Here is the nanobody we begin with, 113 residues long: QVQLVESGGGLVQPGRSLRLSCAASGYSDDDTLSAWYRQAPGKQRELVASIGYGDSTNYADSVKGRFTISRDNGKNTVYLQMNSLKPEDTAVYYCNVGFGKYWGQGTQVTVSS
And here is its target, a Fis family transcriptional regulator from Comamonas, possibly one domain of it: MSRTRFFRSGGKPQGDPLKAINHHHTLLKAQEVADTMQPLRDGFGVMRAGVASHDHYVVVYTIFRIASEIEKQGVVRGLAEHIQQALQACDSYYSRCMCADVWTAHELEFSELDAMANMIELHEFQLKQLTLAELHAAARKLIARTQSTGGEVYRADIDLKNMKPMQQQKQGVPA

Folding the sequences together gives this model.
Amino acid sequence: MSRTRFFRSGGKPQGDPLKAINHHHTLLKAQEVADTMQPLRDGFGVMRAGVASHDHYVVVYTIFRIASEIEKQGVVRGLAEHIQQALQACDSYYSRCMCADVWTAHELEFSELDAMANMIELHEFQLKQLTLAELHAAARKLIARTQSTGGEVYRADIDLKNMKPMQQQKQGVPA
Amino acid sequence: QVQLVESGGGLVQPGRSLRLSCAASGYSDDDTLSAWYRQAPGKQRELVASIGYGDSTNYADSVKGRFTISRDNGKNTVYLQMNSLKPEDTAVYYCNVGFGKYWGQGTQVTVSS
């Protein structure tokens, strides 16, 4: 059964909630969405305040990369441009903060703030349209990609532990 | 094991061009930010150029319009095309991937008459 949905500004799709299924085939509950969103909101908050650490940045960036994997799944679509704008804003912000091989917290520029704030709302929209299985699939795909590059898998793992096991490992990817 | 090998540096006269390469092994995420930094003697290392999601690029003001960052994901290689070189561009150039985790050994660029 196809569950592909397109983003429509101002609207929330109504999923058909009750397939004969286990936990992985039902839409995320409101608390699960809120819990998944919390690290993103916290990281964005400290970035907006101009006091984010490198780790806060990595959490936010990783979650927007999960949003990109969700878009690629095709269950929830139409957000590619917004995702690109948010990730490009992240890259611009990183380039300012990682100046001279030292992380220095900076405030977000207006365009970066706007792109990230918009994508935060759209990511919540994505989550409300997903089953747990679909979210885990997107997260696993990103984890596999970043593990091969020695990326920031451990920080993303923190974000997803409440959604059930991402593979036990929680450490950074070994060099 | 991730390894980065920079190449393409050298001694050139002002106004000339060089192309730096950073070949990665053990690294394969083509969406992740890759960057070139440089460090001149007695100065802090500074960002020169970066290429990130969707191949979006970012440049230091001092090199904008003269330098171009690019990458070939099929070769796991990031490039820095450096045109109209000035003595102020003299530095060791480093490539960086993995959110600052992996650094190359550096390649010297010297712009001198």

Numbering simply runs along each chain as shown. Nothing here comes from a lab bench: the structures are predicted, and each effect is called from how a structure prediction model scores the interface.

Let's look at the site. On the target, helices supply Y61, R65, S68 and K72, then the stretch from Q84 to S95, then R145 and T149. Loops add M98, A100, D101 and G150. So the binder meets basic residues on one side, and a mixed polar and greasy helix on the other.

In the starting model, CDR1 handles the basic side: binder D29 and D31 form salt bridges with target R65, and D31 also reaches K72. L33 packs on D91 and Y94. In CDR2, Y53 packs on Q84 and L87, hydrogen-bonds to S68, and uses its backbone to bond D91. In CDR3, F99 sits among Y57, Y61 and Y94, while K101 bonds to the backbone of G150. Framework residues Y37, R45, L47 and W103 fill in around M98, A100, S95 and D101.

This design is our first template. For each mutant, try to guess the result before reading on.

## Mutant 1

We start with G52L/Y53R/S56V/F99P, three swaps in CDR2 and one in CDR3. This mutant ranks far lower than the template, so the template stays.

In the template, G52 only grazes target D91, S56 packs on Q88, and Y53 and F99 make the broad contacts we have just seen. For the mutant, the model settles on no trustworthy arrangement, so there are no new contacts to read. One plausible factor is that arginine at 53 gives up tyrosine's aromatic ring, but four swaps came together and nothing separates them.

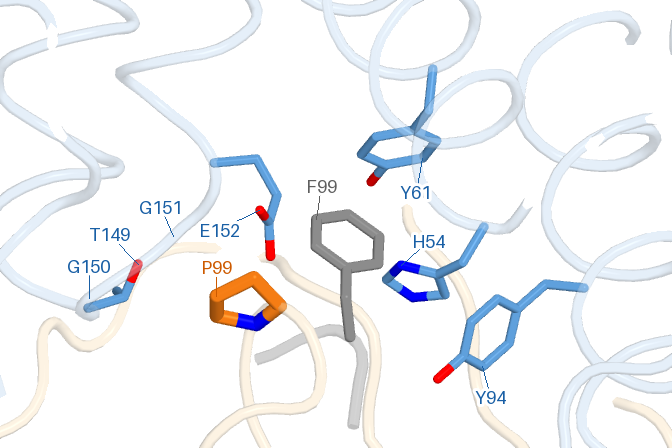
The F99P swap laid onto the earlier design's pose, old side chain gray, new one orange, and target residues including H54, Y61 and Y94 blue. In every panel, a dashed line is a polar contact in that particular model; a bond that most other predictions lack is treated as absent in the text.

## Mutant 2

T32V/N58R puts one swap in CDR1 and one in CDR2. Predicted affinity is far higher, and this mutant becomes the template.

T32 hydrogen-bonds to target R65; V32 gives that up and merely brushes Y61 and R65. N58 has no lasting contact, whereas R58 packs on S92, probably because arginine is longer. Around them, CDR1 resettles: G26 and S28 gain backbone bonds to S148 and R145, Y27 packs on T146, and D31 loses its salt bridge with R65. The model doesn't say which swap deserves the credit.

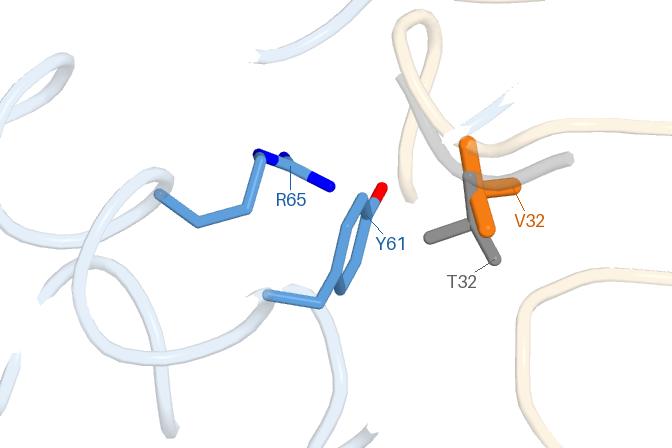
The T32V swap in CDR1, beside target residues Y61 and R65.

## Mutant 3

Now Y27W/R58E/G100P/Y102L, spread over all three CDRs. In silico it performs about the same as the template, which is kept.

That is curious, because contacts do vanish. Y27 loses T146, R58 loses S92, and G100 loses its backbone bond to Y94; none of the replacements makes a steady contact. Residue 102 has none before or after. The pose shifts, and binder D29 now forms a salt bridge with R145. That new pairing of opposite charges may offset some of the losses.

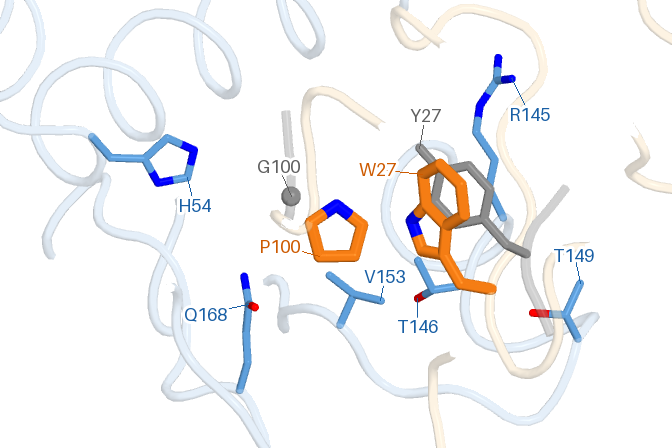
The Y27W and G100P swaps, with target residues including H54, R145, T146 and T149.

## Mutant 4

S56D/F99N changes one residue in CDR2 and one in CDR3. It outperforms the template in silico, and we carry it forward.

D56 packs on Q88 just as S56 does. The visible change is at 99. F99 packs against a cluster of target residues, Y57, V58, Y61, Y94 and Y154, and its backbone bonds to H54. N99 covers less, but it hydrogen-bonds to Y61, packs on it, and makes a backbone bond to Y94. A polar side chain may suit the tyrosine here, since phenylalanine's cannot hydrogen-bond. The pose also shifts: W103 gains A100, while G26, Y27 and S28 lose their contacts with S148, T146 and R145.

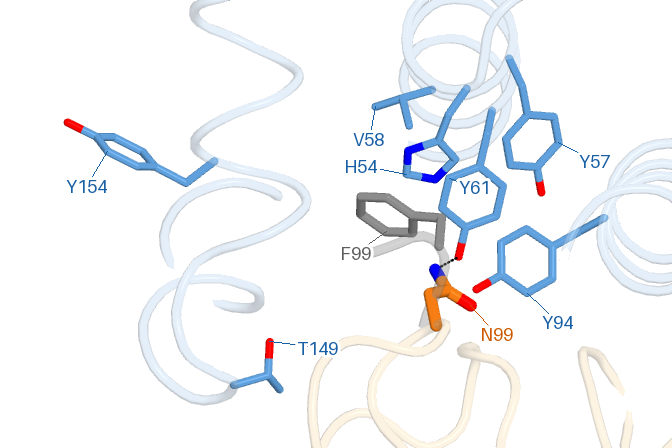
The F99N swap in CDR3, among target residues including H54, Y57, Y61 and Y94.

## Mutant 5

Y53F/R58N stays within CDR2. It is predicted to weaken binding by a large margin, and the template stands.

F53 looks much like Y53: it still packs on Q84 and L87 and keeps its backbone bonds to Q88 and D91, losing only the packing on Q88. R58 changes more. In the template it bonds to the backbone of Q88 and packs on D91 and S92; N58 holds none of that, perhaps because it is shorter. N99 also loses its bond to Y61. Remember, though, that E58 lost its contact in mutant 3 without a clear penalty, so we can't pin this drop on 58 alone.

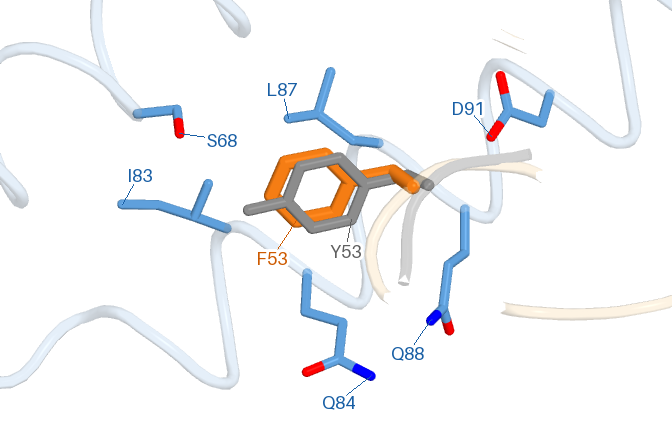
The Y53F swap in CDR2, facing target residues including S68, Q84, L87 and D91.

## Mutant 6

D56T/N99S revisits the two positions from mutant 4. It ranks far lower, and the template is unchanged.

T56 actually adds a hydrogen bond to Q88 while still packing on it. At 99 the picture is poorer: S99 keeps the backbone bond to Y94 but loses both the bond and the packing on Y61. Serine is shorter than asparagine, which may explain the lost reach. Contacts to A100 from R45 and W103 go too, as does R58's packing on D91.

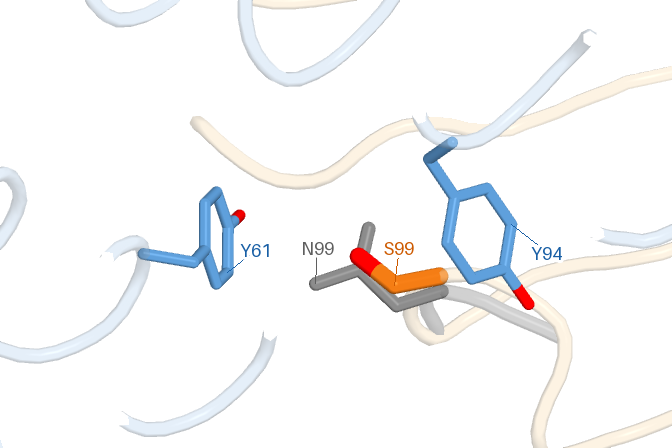
The N99S swap in CDR3, next to target residues Y61 and Y94.

## Mutant 7

D29F/L33F places two phenylalanines in CDR1. This one is predicted to diminish binding strongly, so we keep the template.

F33 does well on paper, holding D91 and Y94 and adding S95. But D29 has a salt bridge with R65 and packs on R145, and F29 touches nothing steadily. An uncharged ring can't replace an acid facing arginine, which is a likely part of the problem. Neighboring D30 picks up a salt bridge with R145, yet the predicted ranking doesn't recover.

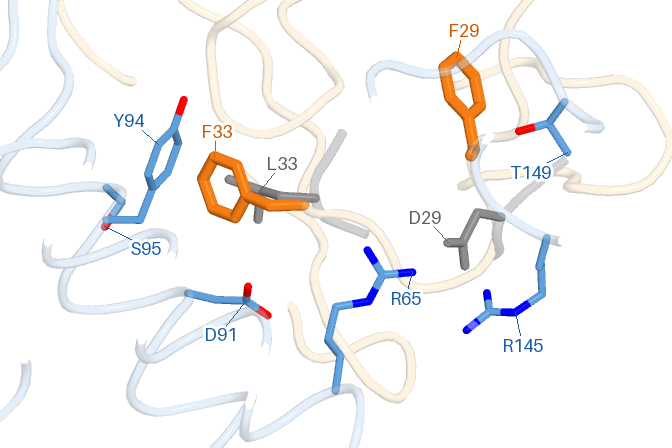
The D29F and L33F swaps in CDR1, with target residues including R65, D91, Y94 and R145.

## Mutant 8

D31E/S34A/G54R/D56S covers CDR1 and CDR2, returning 56 to its original serine. Predicted affinity is higher, and this mutant is the new template.

D31 bridges to K72 alone; E31 bridges to both K72 and R145, despite sitting near the like-charged E69. G54 only grazes Q88, while R54 packs on Q84 and hydrogen-bonds to it. Longer side chains probably help at both places. Residue 34 touches nothing either way, and S56 still packs on Q88. D29 also gains a salt bridge with R145, and Y27 now packs on G150. The four swaps remain untangled.

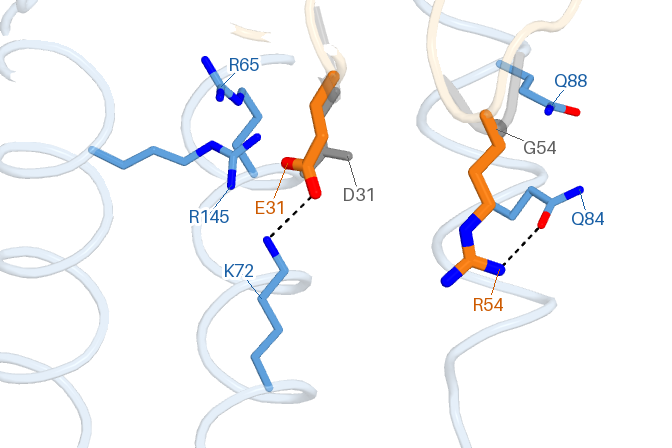
The D31E and G54R swaps, with target residues including R65, K72, Q84 and R145.

## Mutant 9

Y27W/G100Q pairs a CDR1 swap with a CDR3 one. It underperforms the template in silico by a wide margin and is dropped.

Y27 packs on G150 and G151; W27 just grazes S148 and T149. G100's backbone bond to Y94 disappears with glutamine. CDR1 also loses S28's backbone bond to T149 and D30's salt bridge with R145. Tryptophan's extra bulk may fit poorly beside those glycines, though Q100 could share the blame.

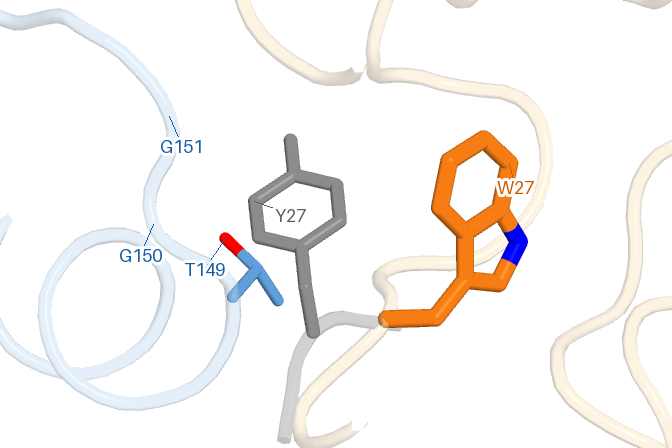
The Y27W swap in CDR1, beside target residues T149, G150 and G151.

## Mutant 10

S28Q/N99D is next, one swap in CDR1 and one in CDR3. It ranks lower, and the template stays.

D99 itself looks sound: it keeps the hydrogen bond to Y61 and the backbone bond to Y94, and adds packing on Y61. Q28, however, loses the backbone bond to T149 that S28 makes. Y27's packing on G150, L47's on S95 and G100's backbone bond to Y94 also go. The contacts at 99 don't explain the predicted drop.

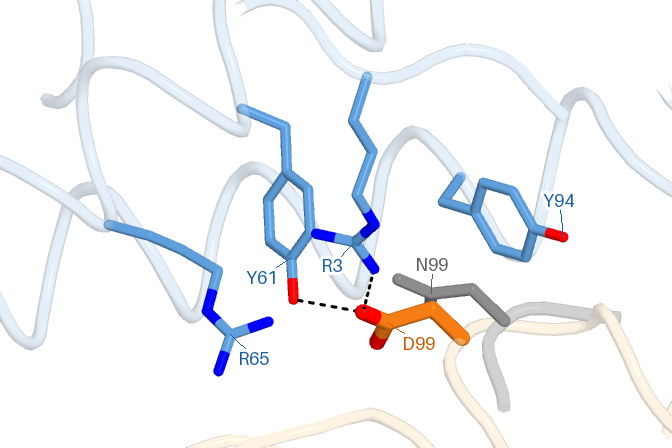
The N99D swap in CDR3, near target residues including Y61, R65 and Y94.

## Mutant 11

S28L/E31D/R54I/S56N touches CDR1 and CDR2. Binding is predicted to be far weaker, and the template holds.

At stake are S28's backbone bond to T149, E31's salt bridges with K72 and R145, R54's grip on Q84, and S56's packing on Q88. The model gives no reliable placement for the mutant, so we can't see which survive. Isoleucine can't hydrogen-bond to Q84 through its side chain, which may contribute.

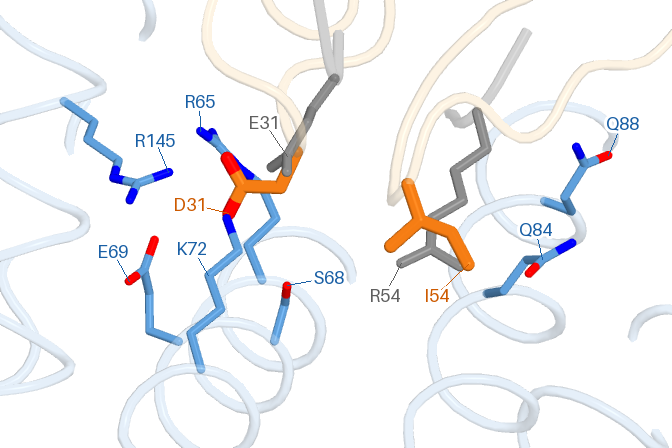
The E31D and R54I swaps, with target residues including E69, K72, Q84 and R145.

## Mutant 12

G26P/D29P brings two prolines into CDR1. The mutant ranks far below the template, which we keep.

Residue 26 makes only glancing contact with the target before and after. D29 is another matter: it has salt bridges with R65 and R145 and packs on T149, and P29 retains none of these. Losing the negative charge opposite two arginines is a reasonable suspect. Y27, S28 and D30 also lose their contacts with G150, T149 and R145.

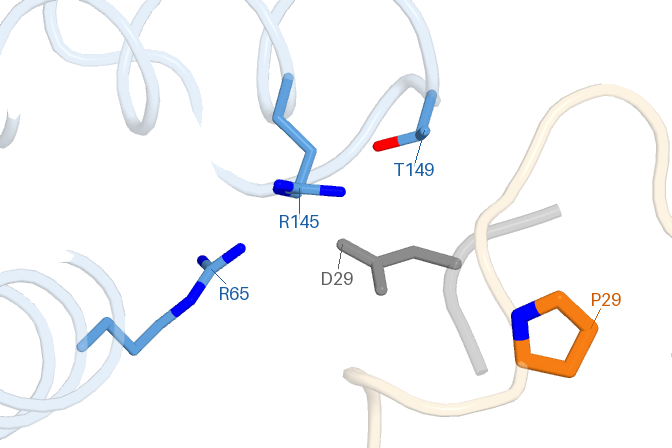
The D29P swap in CDR1, facing target residues R65, R145 and T149.

## Mutant 13

Y27T/Y53I replaces a tyrosine in CDR1 and another in CDR2. Predicted affinity falls sharply, and the template remains.

T27 swaps packing on G150 and G151 for a backbone bond to S148. I53 still packs on Q84, L87 and Q88, but the backbone bonds to Q88 and D91 are gone. The pose shifts, costing D29 and D30 their salt bridges with R145. New contacts, such as E31 bonding to S68, don't make up for it in the ranking. Greasy bulk at 53 is apparently not enough, though Y27T clouds the reading.

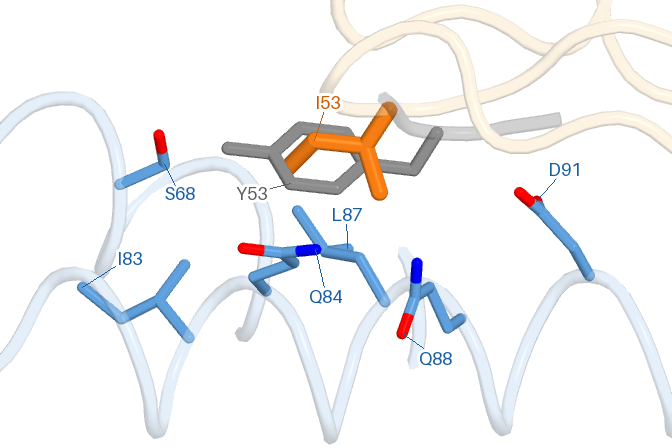
The Y53I swap in CDR2, with target residues including S68, Q84, L87 and D91.

## Mutant 14

Y53T/K101R works on CDR2 and CDR3. It is predicted to weaken binding greatly, so the template is retained.

T53 keeps the backbone bonds and adds a hydrogen bond to D91, but loses packing on Q84, as a small side chain might. K101 has a salt bridge with E152; R101 carries the same charge and still packs there, yet the salt bridge is lost. R101 turns up new contacts with Q168 and Q171, while Y27 and L47 lose G150 and S95.

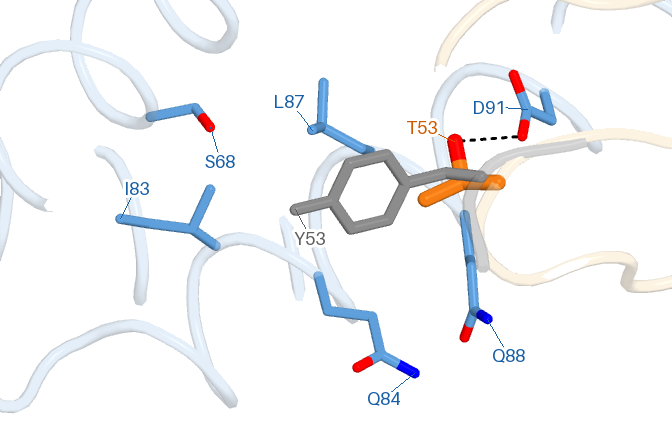
The Y53T swap in CDR2, with target residues including Q84, L87, Q88 and D91.

## Mutant 15

V32I/R54I sets isoleucine in CDR1 and CDR2. It ranks far lower, leaving the template as it is.

V32 only brushes Y61 and R65, while R54 bonds to Q84 and packs on it. Again the model offers no dependable pose, so the contacts can't explain the result. Losing arginine's polar reach at 54 is one possibility; the added bulk at 32 is another.

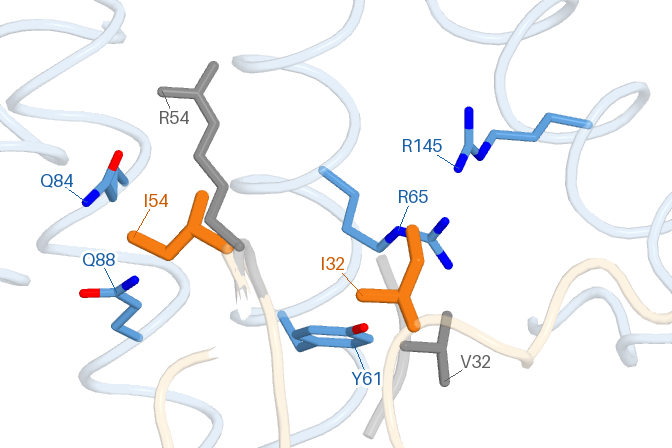
The V32I and R54I swaps laid onto the earlier design's pose, with target residues including Y61, R65 and Q84.

## Where we end up

The best design is mutant 8, predicted to bind far better than the start. It differs by D31E/T32V/S34A/G54R/N58R/F99N: QVQLVESGGGLVQPGRSLRLSCAASGYSDDEVLAAWYRQAPGKQRELVASIGYRDSTRYADSVKGRFTISRDNGKNTVYLQMNSLKPEDTAVYYCNVGNGKYWGQGTQVTVSS

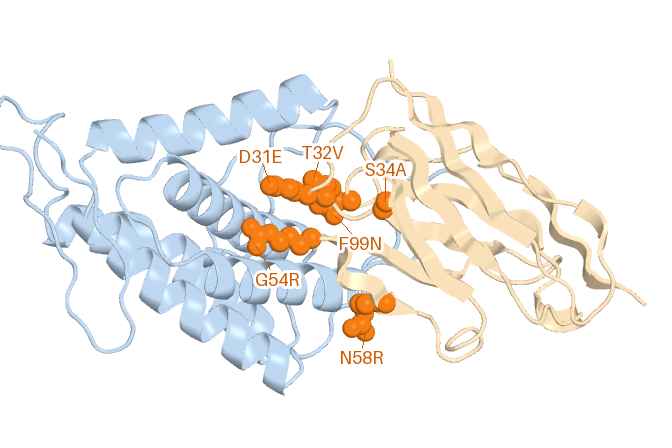
The whole final complex, target pale blue and binder pale orange, with the side chains that differ from the start as orange spheres.

## What this target wants

The predictions favor acids in CDR1. D29, D30 and E31 face target R65, K72 and R145, and both neutral swaps at 29 sit in mutants that rank far lower. Glutamate at 31 appears in the best design, reaching more basic partners than aspartate did.

In CDR2, keep Y53: arginine, phenylalanine, isoleucine and threonine all rank far lower, though always in company. At 54, a long polar arginine suits Q84, and isoleucine fails twice in the ranking. At 58, arginine looks useful, but glutamate once ranked about the same, so hold that loosely. Position 56 accepts serine or aspartate.

In CDR3, asparagine at 99 pairs well with Y61; serine and aspartate rank lower in their pairs. Keep K101 opposite E152. Y27 beside the glycines is the safer choice, although tryptophan's record is mixed.

Above all, avoid trading charged or polar contacts for greasy bulk, and be wary of swaps that disturb CDR1's backbone bond to T149. Most swaps arrived together, so treat these as leanings, not rules.